Client: The target is a Ryr domain-containing protein from Ectothiorhodospira shaposhnikovii, named for a ryanodine receptor domain, and this sequence may be only part of it: MLDILGIARVAHETNRAYCRSLGDASQPSWRDTPGWQVDSAAKGVLAIRDGSVTKPEQSHENWLKEKEETGWKYGPEKDPDKKLHPCMVPFSKLPKEQQMKDHLFFAVVTTLLQKV

My starting design is a 68-residue minibinder: QELSDEEVAELIVLAMKKFAETGGDAKEVVELFLKNQKSLLENPDEDSPDYSFAKSMVEVMEEYLAKQ

Predicted starting complex, target first:
């Protein structure tokens, strides 16, 4: 049986494979993923299951809210020390490659939720 | 209860099939995944979890593309 954490694992590995195809190998395997990131993925799955996210764009808006609440602001380059992130823009302003990550997450999660 | 690497790869492909049904370019995405995963097999670190997963991804995704 595929539970919430199993769905989150598949979504994580989909995103990881996609990031690698763009030259970004920075995401850990699911086994090495820290607890906060596991929790974040699971919350993303639950948001889709519970109907609070019904479009890929809303996952980005939720991420934005969390970043704003923890003191992050827009910057043209990611700077964790200054809490600056280049993706702190509206979804329509994201590069297409970044928009694709939200589309893939939504597709994986909605597909696997129906498999139960 | 824990999914195998092959089961994860099969579920990704299942999701890509559904992505295609809703107008997504699943073939393009799968081809991107396959190219990258094959490169991991060319310089193998056989003890790496990346290597084991890459083998599963290549096997499952080549089968998907052969049916397209």
């Amino acid at each position: 049986m595929l539970d919430i954490l199993g769905i989150a694992r598949v979504a994580h590995e989909t995103n990881r494979a996609y990031c690698r195809s763009l030259g970004d190998a920075s995401q850990p395997s699911w086994r090495d993923t820290p607890g906060w990131q596991v929790d974040s993925a699971a919350k993303g799955v639950l948001a889709i299951r519970d109907g609070s996210v019904t479009k890929p764009e809303q996952s980005h808006e939720n991420w934005l809210k969390e970043k704003e609440e923890t003191g992050w602001k827009y910057g043209p380059e990611k700077d964790p020390d200054k809490k600056l992130h280049p993706c702190m823009v509206p979804f329509s302003k994201l590069p297409k490659e970044q928009q694709m990550k939200d589309h893939l997450f939504f597709a994986v999660v909605t597909t696997l939720l129906q498999k139960v | 209860q824990e999914l195998s690497d092959e089961e994860v790869a099969e579920l990704i492909v299942l999701a890509m099939k559904k992505f295609a049904e809703t107008g997504g370019d699943a073939k393009e995405v799968v081809e991107l995944f396959l190219k990258n995963q094959k490169s991991l097999l060319e310089n193998p670190d056989e003890d790496s979890p990346d290597y084991s997963f890459a083998k599963s991804m290549v096997e499952v995704m080549e089968e998907y593309l052969a049916k397209q």

What is the site like?

Consultant: It is mostly helical. The target offers charged side chains at Arg9, Glu13, Arg16 and Arg20, and a nonpolar surface including Met100, Leu104, Ala107, Val108 and Leu112. Every structure and change in binding here comes from computation, not measurement. We compare each mutant with the parent sequence, the best design so far.

Client: What happens if the binder takes Leu3 to Ile and Phe19 to Ala?

Consultant: The modelled interaction gets much weaker, with no reliable pose. In the parent, Leu3 rests on the target's Leu2 and makes a backbone hydrogen bond to Arg9, while Phe19 covers the target's Leu104 and Ala107. Alanine removes that ring, but either change could be responsible.

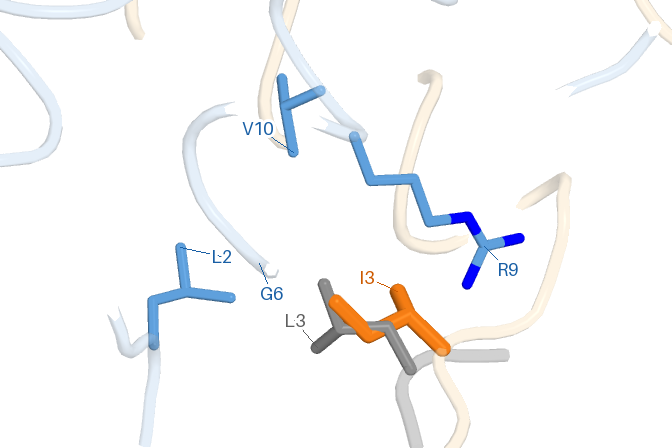
Leu3 to Ile near the target's Leu2 and Arg9, with the old side chain gray, the new one orange and target residues blue. Dashes in these pictures mark polar contacts in a single prediction; the description keeps to bonds found in a majority of the models.

Client: And Asp5 to Trp with Asp50 to Lys?

Consultant: That mutant underperforms badly in silico, and its placement is uncertain. Asp5 normally forms a salt bridge with the target's Arg9, and Asp50 with its Arg16 and Arg20. Both negative charges are gone, and lysine would probably be repelled by arginines.

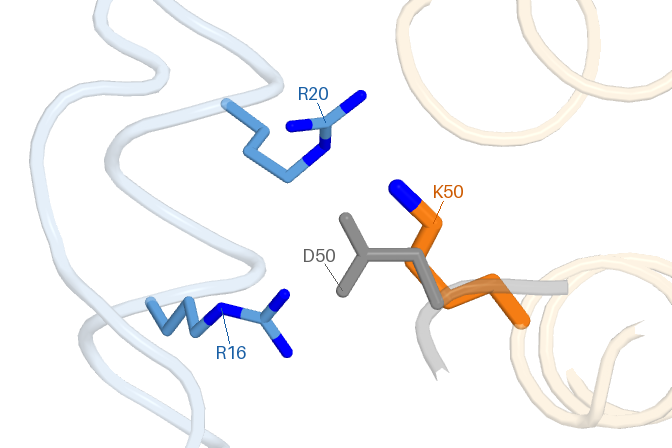
Asp50 to Lys beside the target's Arg16 and Arg20.

Client: What about Met57 to Glu, in the binder's third helix?

Consultant: It is expected to reduce affinity. Methionine only grazes the target's Ala17, and glutamate makes no lasting contact. The binder's Asn36 also loses its hydrogen bond to the target's Arg20 backbone, so the effect may be indirect.

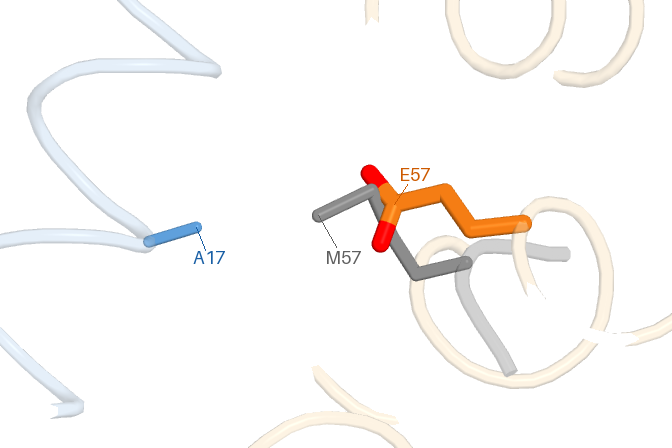
Met57 to Glu near the target's Ala17.

Client: How does Phe19 to Leu do?

Consultant: It is predicted to impair binding severely. Leucine keeps the target's Ala107 but loses Leu104, and the Asn36 hydrogen bond goes too. Although still hydrophobic, leucine seems too small to cover what the ring does.

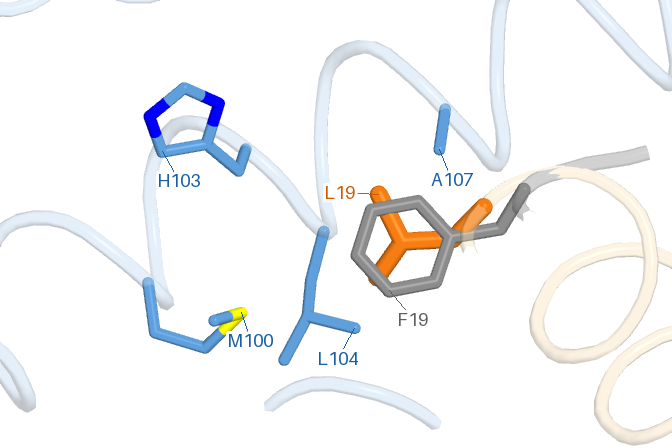
Phe19 to Leu with the target's Met100, His103, Leu104 and Ala107.

Client: Suppose we pair Leu11 to Val with Leu32 to Ile?

Consultant: The mutant falls far behind in silico and adopts a different pose. Leu11 lies against the target's Leu2, Val10, Leu112 and Lys115; valine gives up Leu2 and Val10 and picks up Thr111. Leu32 just brushes the target's Ser21, whereas isoleucine packs against Ala17, Arg20 and Ser21. The shorter valine may loosen an anchor, but the changes aren't separated.

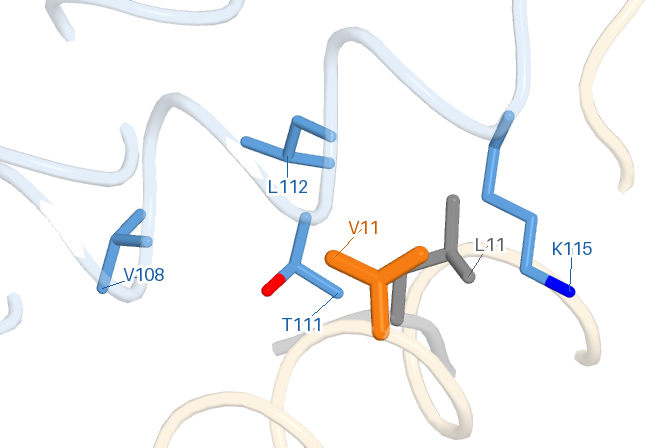
Leu11 to Val near the target's Thr111, Leu112 and Lys115, with the old binder laid onto the new pose.

Client: What of Asp25 to Asn together with Asp50 to Glu?

Consultant: Predicted affinity drops sharply. Loop position 25 has no stable target contact either way. Glu50 keeps the salt bridge to the target's Arg16 but not Arg20. Its extra length may fit poorly, though this pair cannot establish that.

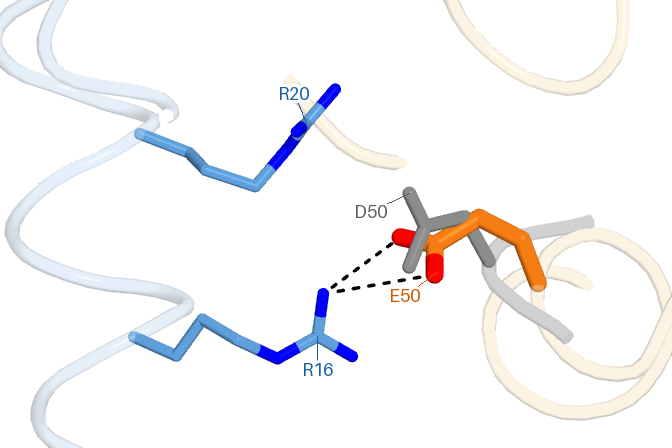
Asp50 to Glu beside the target's Arg16 and Arg20.

Client: And Met57 to Ile?

Consultant: The modelled interaction gets weaker. The light touch on the target's Ala17 disappears, as do the Asn36 hydrogen bond and the packing of the binder's Phe33 on the target's Thr14, though new contacts form elsewhere. Since charged and hydrophobic replacements both fare worse, methionine's flexible shape may help seat the neighboring helix.

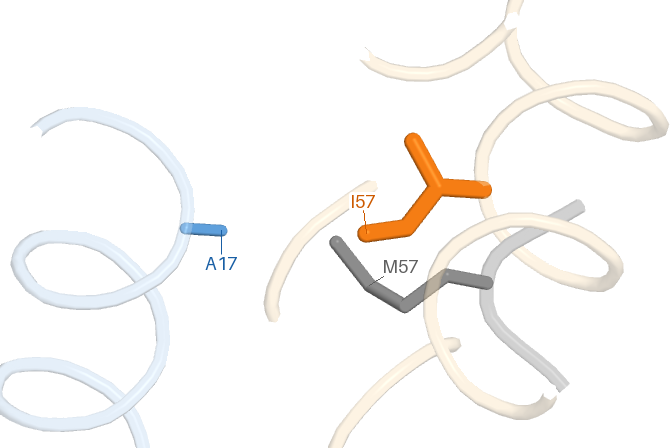
Met57 to Ile near the target's Ala17.

Client: What does Gln1 to Ser do?

Consultant: It is predicted to improve binding, so Ser1 joins the parent sequence. Neither residue has a persistent target contact. Elsewhere, Phe19 gains the target's Met100 and Asp50 loses the target's Arg20. These shifts don't clearly explain the gain.

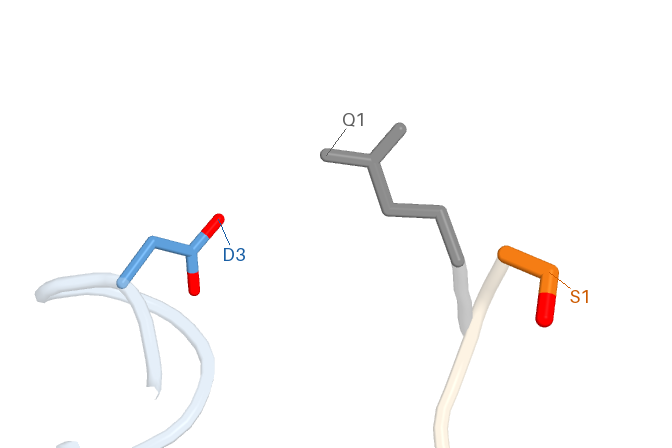
Gln1 to Ser with the target's Asp3.

Client: With that parent, how about Leu32 to Ala?

Consultant: Predicted binding is essentially unchanged, so the parent stays. Both side chains merely skim the target's Ser21, and the binder's Asn36 stops packing there. A large side chain seems unnecessary at position 32.

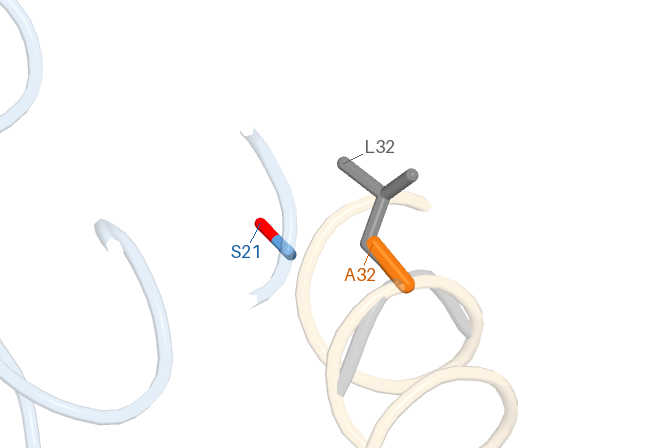
Leu32 to Ala near the target's Ser21.

Client: And Phe53 to His?

Consultant: That is expected to reduce affinity greatly. Both rings sit against the target's Glu13, so contacts don't account for it. Histidine's greater polarity may suit the local packing poorly.

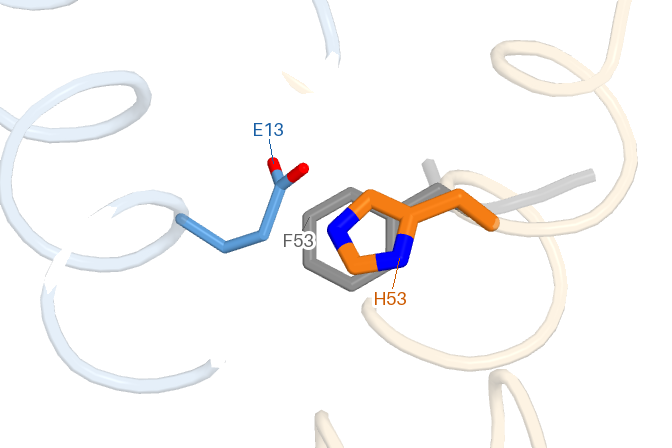
Phe53 to His beside the target's Glu13.

Client: What does Phe19 to Leu give in this parent?

Consultant: Again the modelled interaction gets far weaker. The ring spans the target's Met100, Leu104 and Ala107, while leucine holds only Ala107. The binder's Val29 reaches the target's Tyr18 and Met100, apparently without compensating.

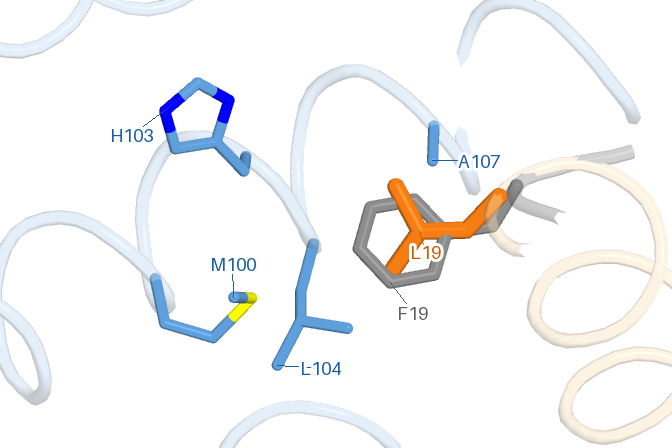
Phe19 to Leu with the target's Met100, Leu104 and Ala107.

Client: How about Gln37 to Asp and Leu40 to Phe?

Consultant: This mutant outperforms the parent in silico, and both changes carry forward. Yet contact decreases: position 37 loses its faint touch on the target's Ala17, Phe40 only grazes the target's Arg20 where leucine packed against it, and the Asn36 hydrogen bond goes. The gain is unexplained, and neither change can be credited alone.

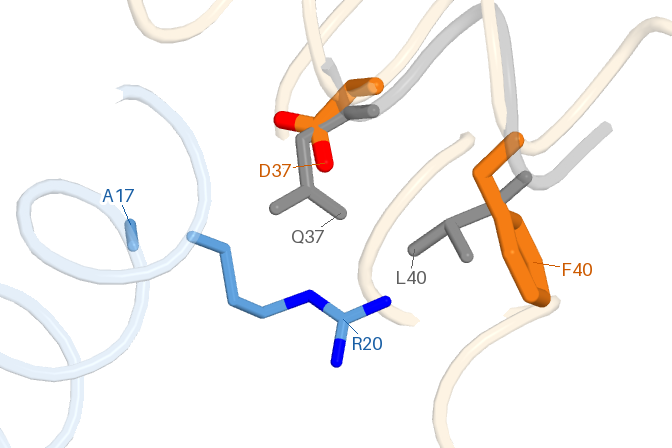
Gln37 to Asp and Leu40 to Phe near the target's Ala17 and Arg20.

Client: From there, what about Glu31 to Arg with Phe53 to Met?

Consultant: The modelled interaction stays about as strong, and neither is kept. Binder position 31 has no regular target contact in either form. Phe53 now only brushes the target's Glu13 and Arg16, while methionine packs on Glu13. Set beside histidine, this suggests that hydrophobicity matters more here than a ring.

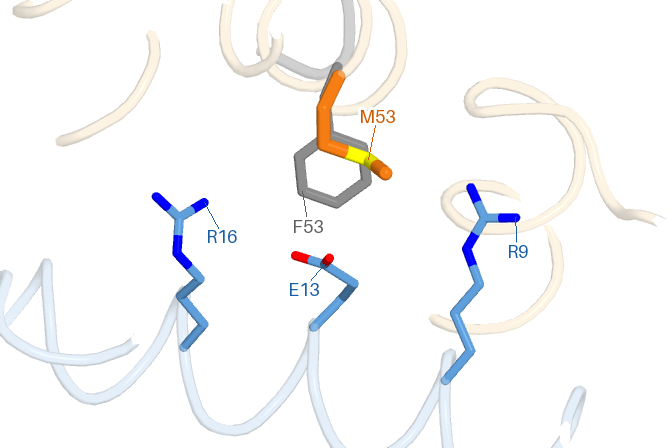
Phe53 to Met with the target's Arg9, Glu13 and Arg16.

Client: And Ile12 to Gln with Ala15 to Val?

Consultant: Expected affinity hardly moves, so the parent stands. Gln12 retains isoleucine's packing on the target's Glu13 and adds a hydrogen bond to Thr14. Val15 keeps alanine's contacts with the target's Val108 and Thr111 and adds Ala107 and Leu112. Losses elsewhere, including the binder's Leu14 on the target's Thr111, may offset this.

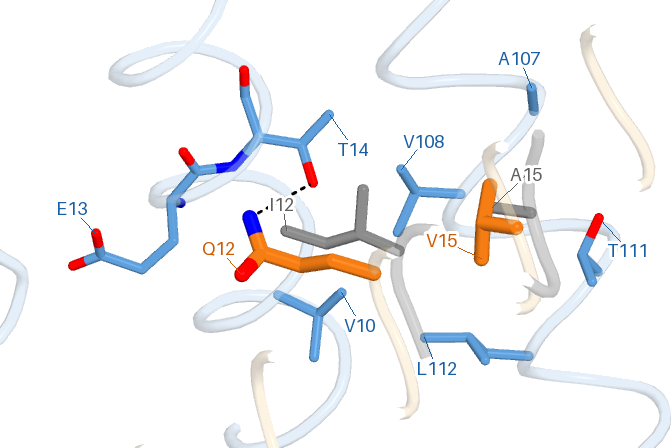
Ile12 to Gln and Ala15 to Val with the target's Glu13, Thr14, Val108 and Thr111.

Client: What if we take Glu2 to Tyr and Asp5 to Arg?

Consultant: The mutant performs about level in silico and isn't adopted. Binder position 2 has no sustained target contact before or after. Arg5 gives up aspartate's salt bridge to the target's Arg9, leaving a glancing touch. That bridge appears dispensable, at least alongside Tyr2.

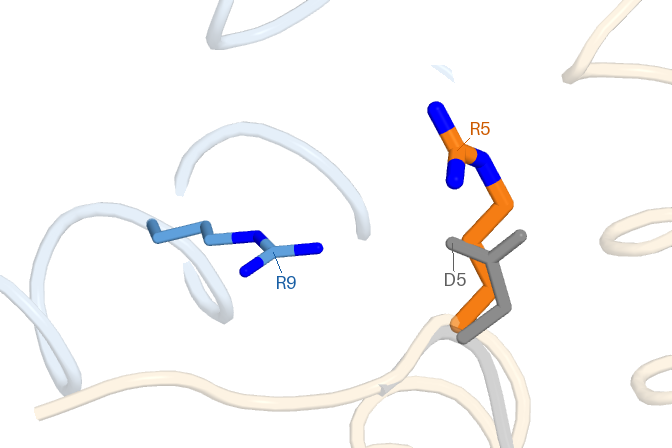
Asp5 to Arg beside the target's Arg9.

Client: How does Ile12 to Gln fare with Pro49 to Asp?

Consultant: The pair is predicted to impair binding substantially. Gln12 hydrogen bonds to the target's Thr14, but this time loses the packing on Glu13. Asp49 forms a salt bridge with the target's Arg31, where proline had no steady partner. New polar contacts may not repay the lost packing.

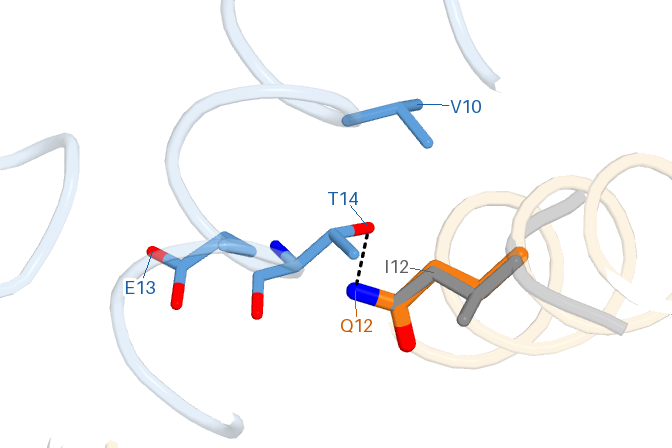
Ile12 to Gln with the target's Val10, Glu13 and Thr14.

Client: What about Asp50 to Glu alone?

Consultant: The modelled interaction gets much weaker. Both acids pair with the target's Arg16, so contacts don't reveal why. This change could suffice to explain the earlier loss with Asn25, and I infer that aspartate's shorter reach matters as well as its charge.

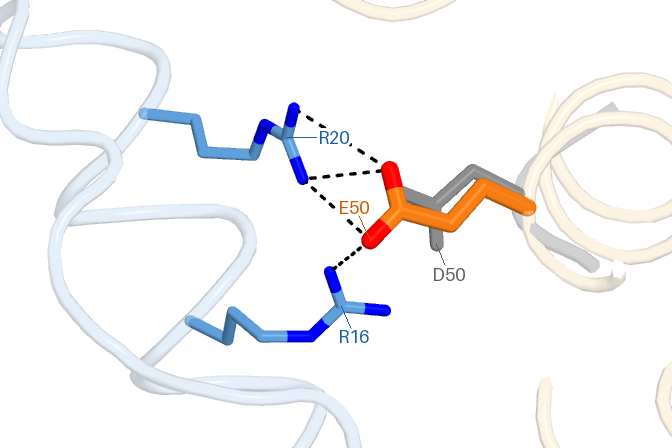
Asp50 to Glu beside the target's Arg16 and Arg20.

Client: And Phe19 to Asn?

Consultant: A large fall in affinity is expected. Phenylalanine covers the target's Met100, His103, Leu104 and Ala107 in this parent; small, polar asparagine retains only Ala107. Every smaller replacement tried fits the idea that this patch needs a broad hydrophobic surface.

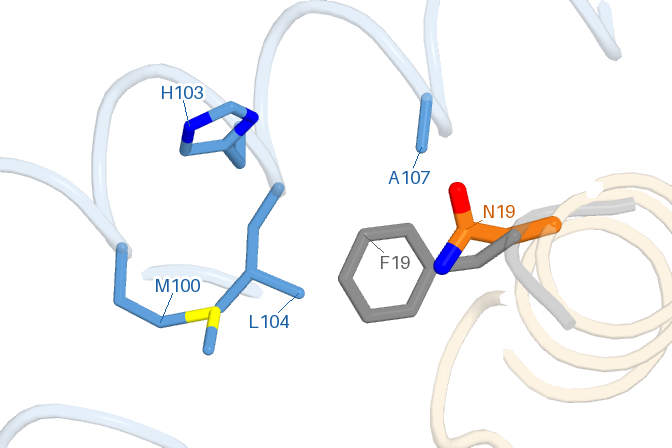
Phe19 to Asn with the target's Met100, His103, Leu104 and Ala107.

Client: What does Pro49 to Asp do alone?

Consultant: It leaves predicted binding much the same and isn't kept. Unlike proline, aspartate pairs with the target's Arg31, but it also lies near the target's Asp32, and repulsion may cancel the attraction. The earlier double mutant's loss therefore seems to involve Gln12, alone or in combination.

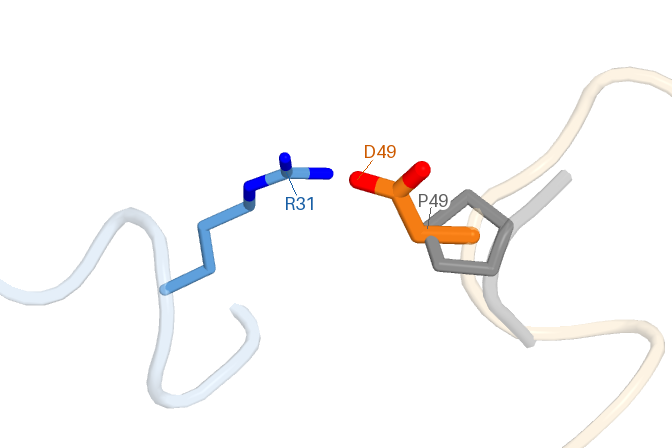
Pro49 to Asp beside the target's Arg31.

Client: Which design comes out best overall?

Consultant: The one carrying Gln1 to Ser, Gln37 to Asp and Leu40 to Phe. It outperforms the start in silico, with a confidently predicted interface: SELSDEEVAELIVLAMKKFAETGGDAKEVVELFLKNDKSFLENPDEDSPDYSFAKSMVEVMEEYLAKQ

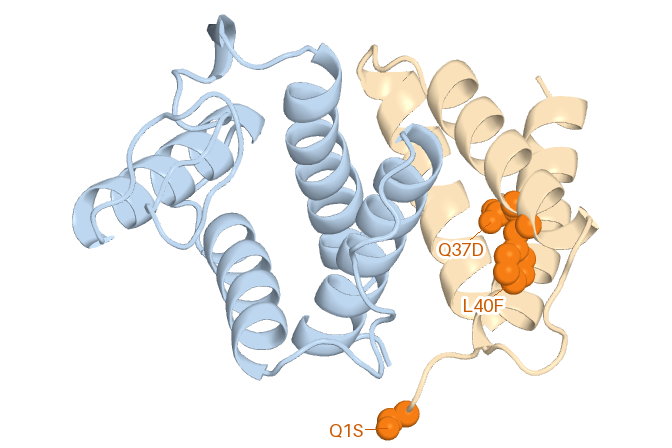
The final complex, with the target pale blue, the binder pale orange and side chains that differ from the start as orange spheres.

Client: So what does this target want from a binder?

Consultant: The predictions favor a hydrophobic first helix, with Phe19 spread over the target's Leu104 patch, Leu11 against the target's Val10 and Leu112, and a small residue at 15. Leu11's importance rests only on a double mutant. In the second helix, Phe33 lies on the target's Thr14, Ala17 and Tyr18, and Asn36 on its Arg20 and Ser21, though neither is varied.

In the third helix, they favor aspartate at 50 facing the target's Arg16, a hydrophobic residue at 53 and methionine at 57. Ser1 and the Asp37 and Phe40 pair are worth retaining despite their unexplained benefit, while binder positions 5, 32 and 49 show some tolerance. They argue against shrinking Phe19, lengthening Asp50, putting histidine at 53, or assuming that an added salt bridge or hydrogen bond will enhance affinity.